# Sequence changes in a 64-residue minibinder against a DUF4143 domain-containing protein

The surface that the binder covers is largely greasy: β-strands and a helix near the end of the chain present aliphatic and aromatic side chains, with acidic residues set among them. It belongs to a bacterial DUF4143 domain-containing protein. All structures and outcomes here are computed, not measured, so every statement about binding is a model's prediction, and whether any of these designs binds in reality is unknown.

Target sequence: MCHFLSDVEGYKTDLHFLRDVEGREVDFLVTENRRPWFAVEVKAGSKEVSKNLTYFGQRLEIPFRYQVVSEKDVDIRKDTVRIISLDRFLVSLV

Starting minibinder: RRPGYDQEASKDPDGKSAETIIRRKGEDEPLLVIKISVDDDDDDKTLRIEVTVNGKTYIYTVRA

Computed backbone of the complex, before any changes:
Amino acid sequence: MCHFLSDVEGYKTDLHFLRDVEGREVDFLVTENRRPWFAVEVKAGSKEVSKNLTYFGQRLEIPFRYQVVSEKDVDIRKDTVRIISLDRFLVSLV
Amino acid sequence: RRPGYDQEASKDPDGKSAETIIRRKGEDEPLLVIKISVDDDDDDKTLRIEVTVNGKTYIYTVRA
Repeated sequence: MCHFLSDVEGYKTDLHFLRDVEGREVDFLVTENRRPWFAVEVKAGSKEVSKNLTYFGQRLEIPFRYQVVSEKDVDIRKDTVRIISLDRFLVSLV
Repeated sequence: RRPGYDQEASKDPDGKSAETIIRRKGEDEPLLVIKISVDDDDDDKTLRIEVTVNGKTYIYTVRA
């Protein structure tokens, strides 16, 4: 069972922290009018795609899945996840 | 790929933080603000992530 916790209740944009009973976590999910928009997992490396992003992305039908890394000049897609440097992530959401 | 939105990015002059602001076109109020900062405290490198939505700011850190 997944626990979807929202610290902000709003009509349009909400923030959620993702954690299930098995301890899988994704840093945050942003929804628009309760519809998933994008999820972010911040990690140190780009060599392995986050299995948690893949898992939650599929179960919640999250259209944009970002693994944000501190390495420079990264912007690649593996499976359904975009692995992307922090600077590039900040200009990529629209 | 999201028509109807504008995005602005900026960096602090010291180069240790950056933020992005997302708005609906034609609106001054931010829909979403994400700020990420580098923290080099005690040789541990961490990223401080601030997300502002609905006028409220949430902060967490991730170790690098």

Numbering runs along each chain as shown. In the starting model, binder strands 1 to 3 face the target helix carrying L86, D87, L90 and L93. T20 and Q7 hydrogen-bond to its backbone, and K11 forms a salt bridge with D87. Strands 4 and 5 lie over the target strands, where V51 and Y60 meet F28 and V53 meets T13 and D14. R2 and Y5 reach E32.

Each variant is compared with the reference, meaning the best design so far, and replaces it only by ranking higher. The starting minibinder is the first reference.

## L32→I + V53→F + V62→I

This variant scores below the reference, which is kept. The three mutations lie in strands 3, 4 and 5. In the reference, L32 packs against target F38, V53 against V8, T13 and D14, and V62 against V42. The model places none of the new side chains reliably, so the contacts do not explain the result or show which mutation matters.

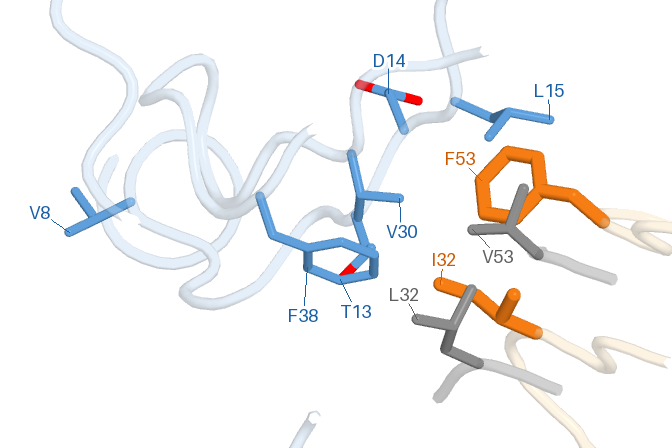
Gray old and orange new side chains for V53→F and L32→I, with blue target residues including T13, D14 and F38. Only one of the repeated predictions is pictured each time, with dashes for its possible hydrogen bonds; the description keeps to bonds found in a majority of the models.

## T20→Y + I22→V

The pair ranks far lower than the reference, and neither mutation is kept. Both residues are in strand 2, facing the target's helix. T20 hydrogen-bonds to the backbone of L90 and packs on it, while I22 touches W37, L93 and V94. No dependable placement emerges for either replacement. One possible reason is that bulky tyrosine does not fit where small threonine sat.

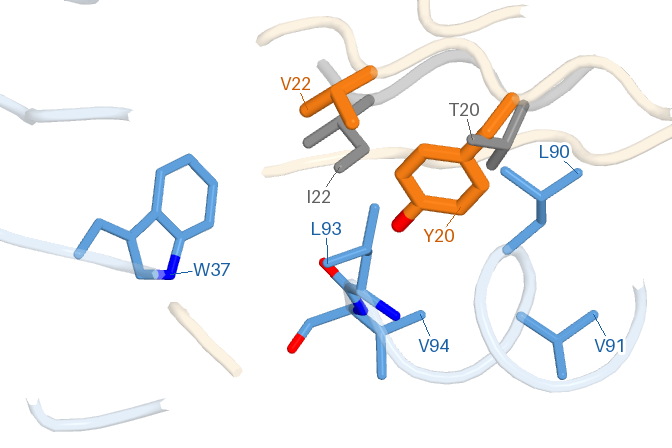
T20→Y and I22→V beside target residues W37, L90, L93 and V94.

## Y5→W + Q7→S

These strand 1 mutations are predicted to be harmful together, and the reference stands. Y5 hydrogen-bonds with target E32. The Q7 side chain hydrogen-bonds to the backbone of L90, L93 and V94 and packs along V91, L93 and V94. The new contacts are not modelled with confidence, so the loss cannot be assigned to either position.

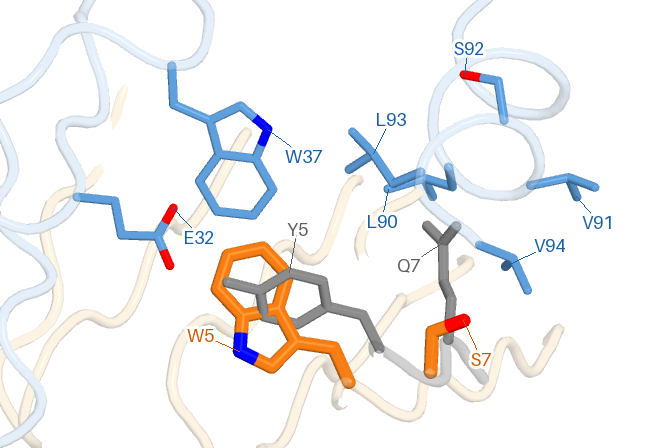
Y5→W and Q7→S, shown with target residues E32, L90, L93 and V94.

## Q7→G + I36→A + Y60→K

The triple variant ranks higher than the reference, and all three mutations are carried forward. G7 gives up nearly all of Q7's contacts with the target helix, and A36 still packs on L86. At strand 5, Y60 packed on D27 and F28; K60 packs on D27 and V42 and forms a salt bridge with D27. That pairing of opposite charges may contribute, but the whole pose shifts, so no single mutation can be credited.

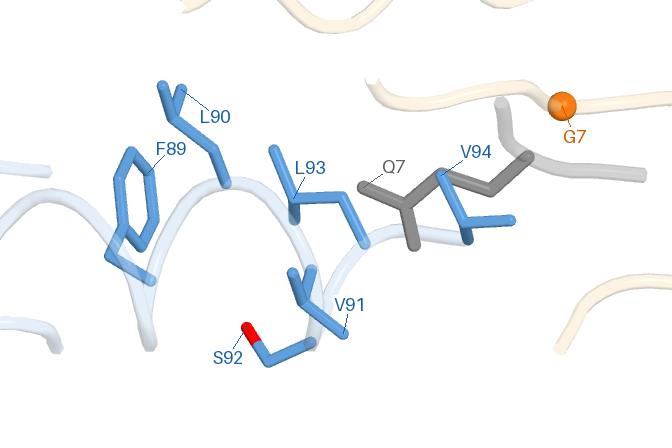
Q7→G near target residues L90, V91, L93 and V94.

## R1→P + K60→R

This variant scores level with the reference, which remains unchanged. P1, in the loop at the binder's start, packs on target V94, which R1 only grazed. R60 keeps everything K60 had: packing on D27 and V42, and the salt bridge with D27. Arginine and lysine are both positively charged, which probably explains why the exchange at position 60 appears harmless.

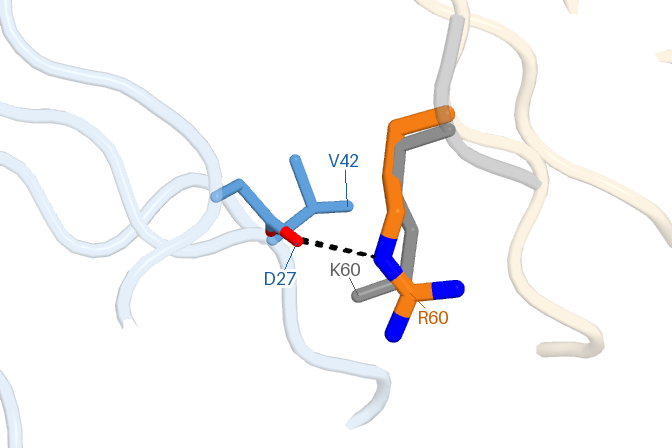
K60→R next to target residues D27 and V42.

## A18→S + A36→V

The two mutations together are predicted to be harmless, with no gain to justify replacing the reference. S18, in strand 2, makes the same slight contact with target L90 as A18. V36, in strand 3, retains A36's packing on L86 and adds L90. The extra hydrophobic contact brings no visible benefit, and the contacts do not say why.

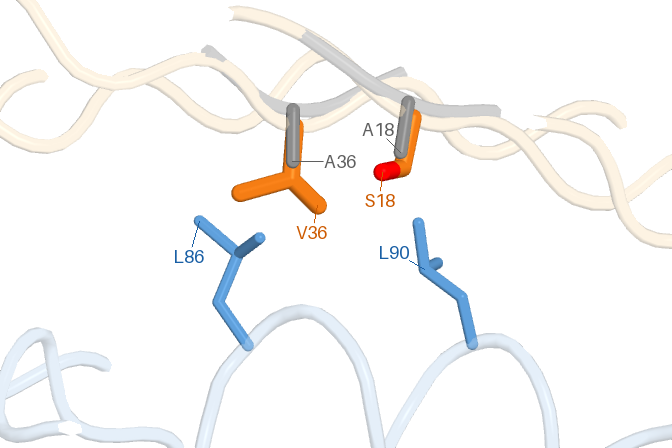
A36→V and A18→S against target residues L86 and L90.

## L31→W + V51→L

Here the variant ranks lower, so L31 and V51 stay. W31, in strand 3, keeps the packing on target T13 and adds W37. L51, in strand 4, touches L15 and F28 just as V51 did. Elsewhere, Y58 loses its hydrogen bond and packing with D27, which may offset the added aromatic contact. The two mutations are not separated.

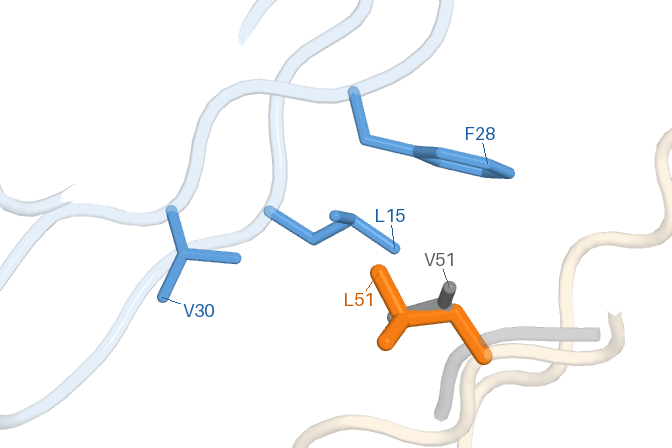
V51→L among target residues L15, F28 and V30.

## R2→L + Y5→R + R24→F

The combination is predicted to be harmful and is not adopted. L2 retains packing on target W37 but loses R2's salt bridge with E32. R5 makes its own salt bridge with E32, in place of Y5's hydrogen bond, and packs on Y11. F24 still packs on Y11, without R24's hydrogen bond to that residue's backbone. Fewer polar links at positions 2 and 24 may be the cost, though the three effects cannot be untangled.

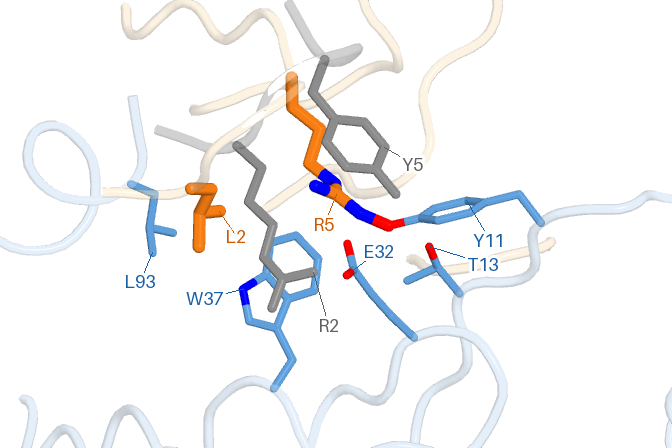
Y5→R and R2→L around target residues Y11, E32 and W37.

## V51→M + Y58→R

The double variant scores above the reference and takes its place, with both mutations retained. M51 packs on target L15 and F28, as V51 did. In strand 5, Y58 hydrogen-bonded with D27 and packed on D27 and F28; R58 hydrogen-bonds to the backbone of D27 and packs on L15, F17 and F28. Arginine's long side chain, part greasy and part charged, plausibly suits this mixed patch, but M51 may also contribute.

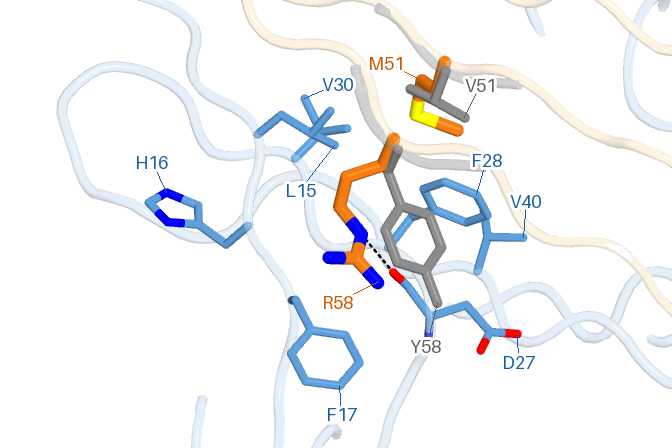
Y58→R and V51→M over target residues L15, F17, D27 and F28.

## I22→V + V53→L

Level with the reference, this variant changes nothing that is carried forward. V22 makes only a glancing contact with target L93, where I22 packed. L53, in strand 4, keeps V53's packing on T13, D14 and L15 and reaches V30 as well. All the side chains exchanged are aliphatic, so a modest trade of greasy contact may simply balance out.

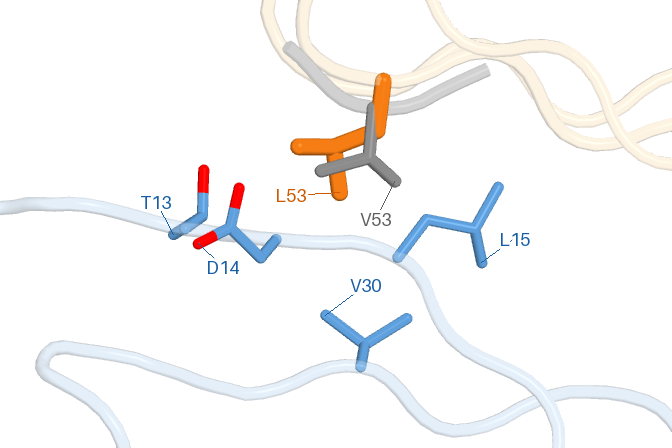
V53→L with target residues T13, D14, L15 and V30.

## A9→R + I34→N

Together these mutations rank lower, and the reference keeps A9 and I34. R9, in strand 1, packs on target V91, where A9 only brushed L90, V91 and V94. In strand 3, I34 packs on F89 and L90, whereas N34 packs on L90 and L93. Placing a polar amide against such hydrophobic residues is a likely penalty, although A9→R could share the blame.

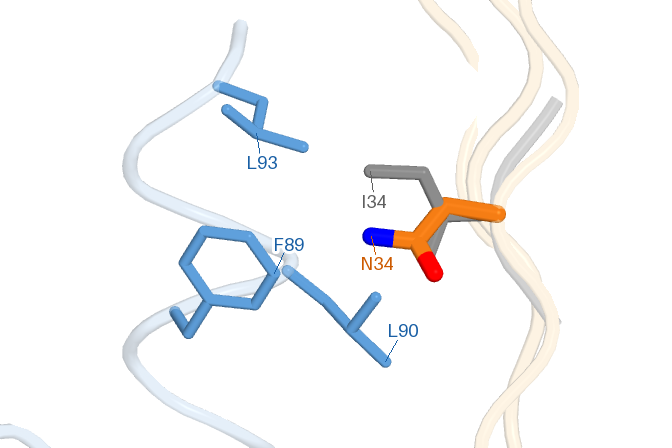
I34→N facing target residues F89, L90 and L93.

## T20→L + K60→Y

This variant falls far below the reference, and both mutations are dropped. T20 hydrogen-bonds to the backbone of target L90, something a leucine side chain cannot do. K60 forms a salt bridge with D27 and packs on D27, F28 and V42; tyrosine lacks the positive charge for that pairing. Either loss could matter, but the new side chains have no reliable modelled position.

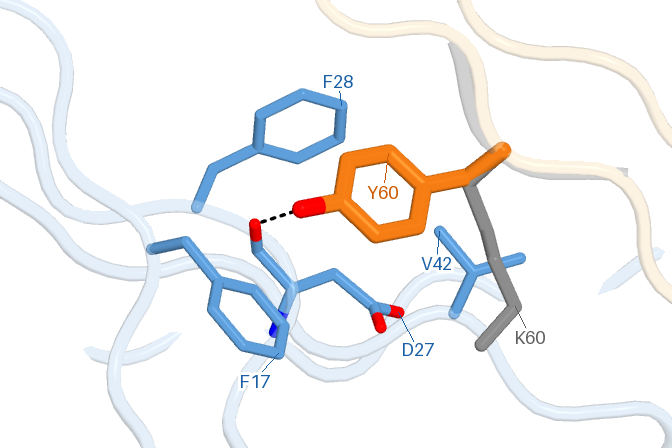
K60→Y near target residues D27, F28 and V42.

## E8→I + T20→W + I22→T

The three mutations are predicted to be harmful as a set, so none is kept. I8 has no lasting contact with the target, and E8 had little. W20 packs on V94 but loses T20's packing on L90 and its hydrogen bond to the L90 backbone. T22 no longer holds L93, which I22 packed against. The lost contacts with the helix fit the lower rank, without isolating one mutation.

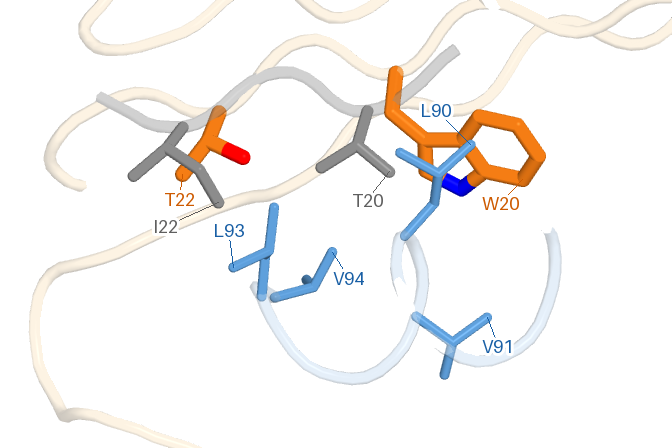
T20→W and I22→T by target residues L90, L93 and V94.

## R24→N + N54→T

No meaningful difference from the reference is predicted, and the reference is retained. N24, in strand 2, loses R24's packing on target Y11 and its hydrogen bond to the Y11 backbone. T54, in the loop between strands 4 and 5, gains a side-chain hydrogen bond to the backbone of T13. The gain may offset the loss.

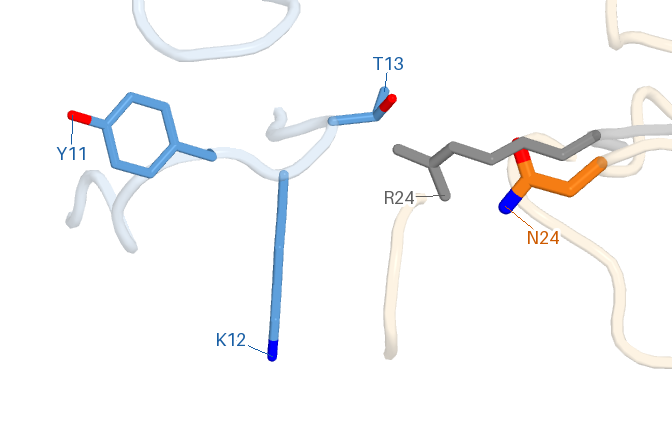
R24→N beside target residues Y11, K12 and T13.

## L31→F + M51→Y

The pair is predicted to be strongly harmful, and L31 and M51 remain in place. F31 keeps the packing on target T13 and adds W37. Y51 still packs on L15 and F28, but nearby I49 loses F28 and V68, and R58 loses F28. A rigid aromatic ring at position 51 may crowd its neighbors, though L31→F is not ruled out as a cause.

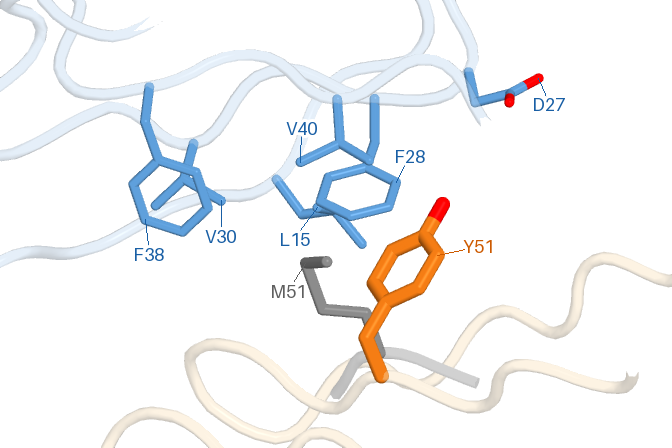
M51→Y surrounded by target residues L15, F28, V30 and V40.

## T20→Y + K56→I

This variant ranks lower and leaves the reference as it was. Y20 packs on target L90 and V94 but lacks T20's hydrogen bond to the L90 backbone. In strand 5, I56 gives up K56's salt bridge with D14 for a faint contact with L15. Both mutations replace a polar interaction with greasy contact, a plausible reason for the loss, shared between them.

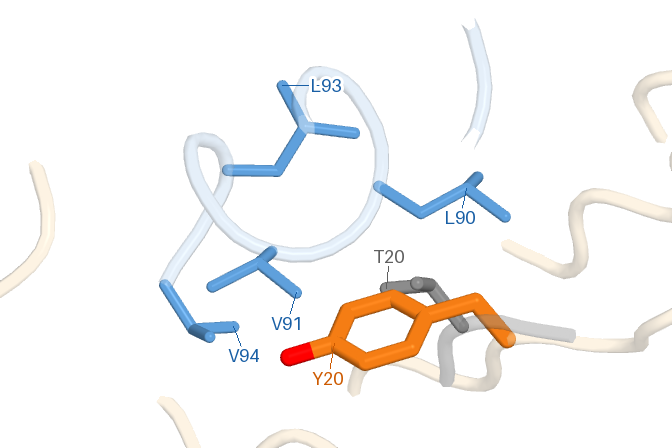
T20→Y close to target residues L90, V91, L93 and V94.

## R24→Q + L32→R + R58→L

Scoring below the reference, this triple variant is set aside. Q24 barely meets target Y11 and loses the hydrogen bond to its backbone. R32 packs on W37, no longer on F38 as L32 did. L58 packs on L15, H16, F17 and F28, but R58's hydrogen bond to the D27 backbone is gone. The lost polar links may weigh against the design, but no one position can be singled out.

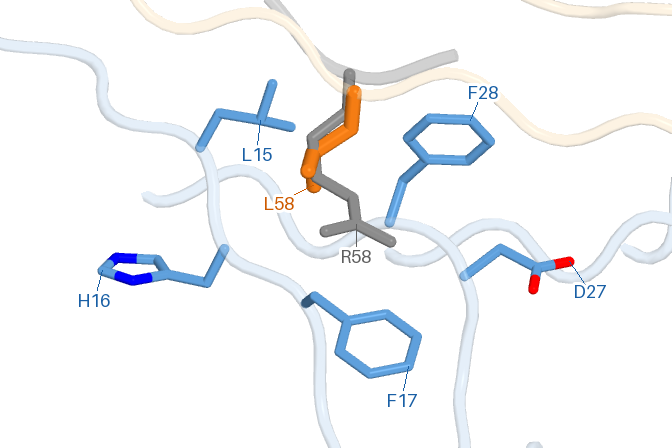
R58→L amid target residues L15, F17, D27 and F28.

## L31→V + I49→M

The two mutations are predicted to be helpful together and become part of the reference. V31 loses L31's side-chain packing on target T13, but its backbone now hydrogen-bonds to that residue. In strand 4, I49 packs on F28, V42, V68 and L86; M49 holds the first three and exchanges L86 for V40 and F89. Methionine's long, flexible, hydrophobic side chain probably suits this greasy surface, with the share due to V31 unknown.

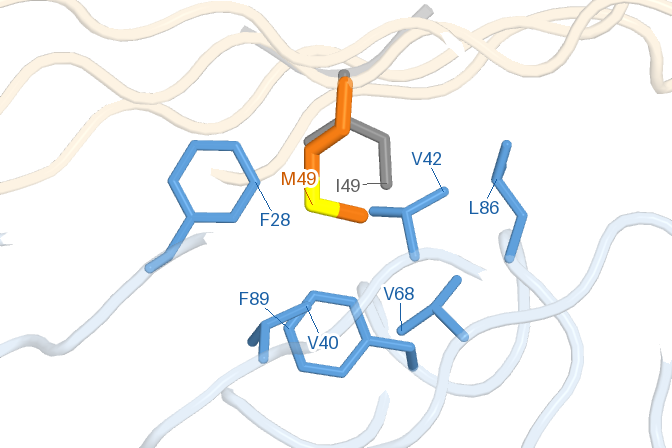
I49→M within target residues F28, V40, V42, V68 and F89.

## R1→P + K45→E + L47→I

This variant ranks higher than the reference, and all three mutations are kept. P1 packs on target V94. E45, in strand 4, gains a hydrogen bond with S70, which K45 only skimmed. I47 keeps packing on V42 and S70 but loses V68, V69 and L86. The polar match between E45 and S70 may help, but the mutations are not tested separately.

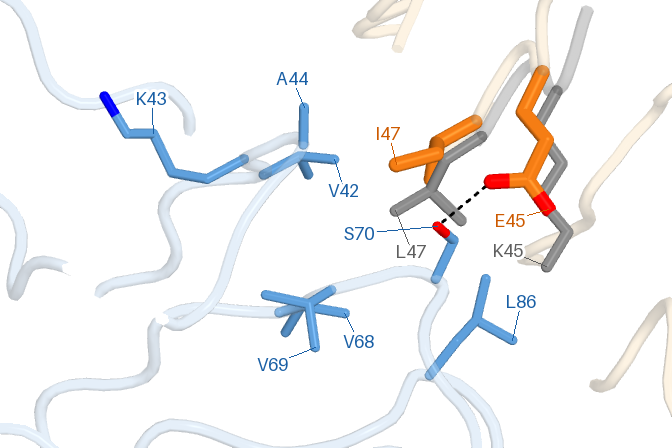
L47→I and K45→E near target residues V42, V68, S70 and L86.

## The final design

The last reference is the best design overall, and it ranks far above the starting minibinder. It carries R1→P, Q7→G, L31→V, I36→A, K45→E, L47→I, I49→M, V51→M, Y58→R and Y60→K, and its interface is modelled with confidence.

Final minibinder: PRPGYDGEASKDPDGKSAETIIRRKGEDEPVLVIKASVDDDDDDETIRMEMTVNGKTRIKTVRA

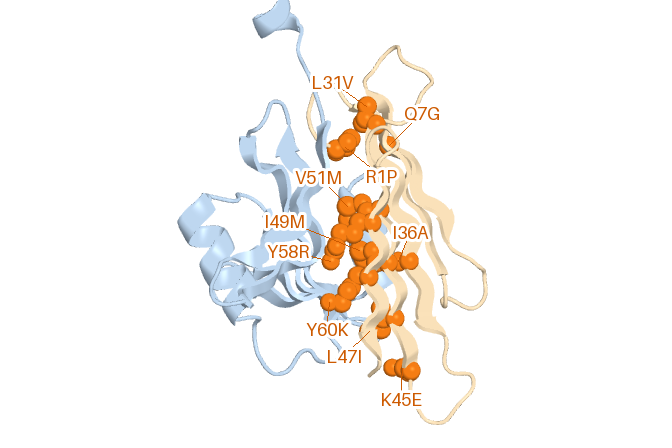
The complete final complex, target pale blue and binder pale orange, with side chains that differ from the start as orange spheres.

## What this target wants from a binder

The predictions favor a small, polar threonine at position 20, hydrogen-bonded to the backbone of L90 on the target helix. Tyrosine, leucine and tryptophan there all appear in variants that rank lower, though always with other mutations. Nearby, position 22 seems to tolerate isoleucine or valine, both hydrophobic, and position 34 is best left hydrophobic against F89 and L90.

Over the target strands, D27 calls for positive charge at position 60: lysine and arginine look interchangeable, while the variant with tyrosine there drops sharply. Arginine at 58 complements them by reaching the D27 backbone and packing on F17 and F28. Methionines at 49 and 51 suit the greasy patch around F28, V40 and V42, while the variant with tyrosine at 51 fares badly.

At the edges, K11 pairs with D87, K56 with D14 and R2 with E32. These charge matches look worth keeping, though K11 is never varied and the other two change only alongside other mutations. Arginine at 24 appears useful but not essential, since the variant with asparagine there holds level.

What to avoid, on these predictions, is trading polar links for bulk. Tryptophan or phenylalanine at 31 adds contact with W37, yet both variants rank lower, while valine belongs to one that ranks higher. More contact alone does not predict a better design, and because nearly every mutation is tested in company, these preferences remain tentative.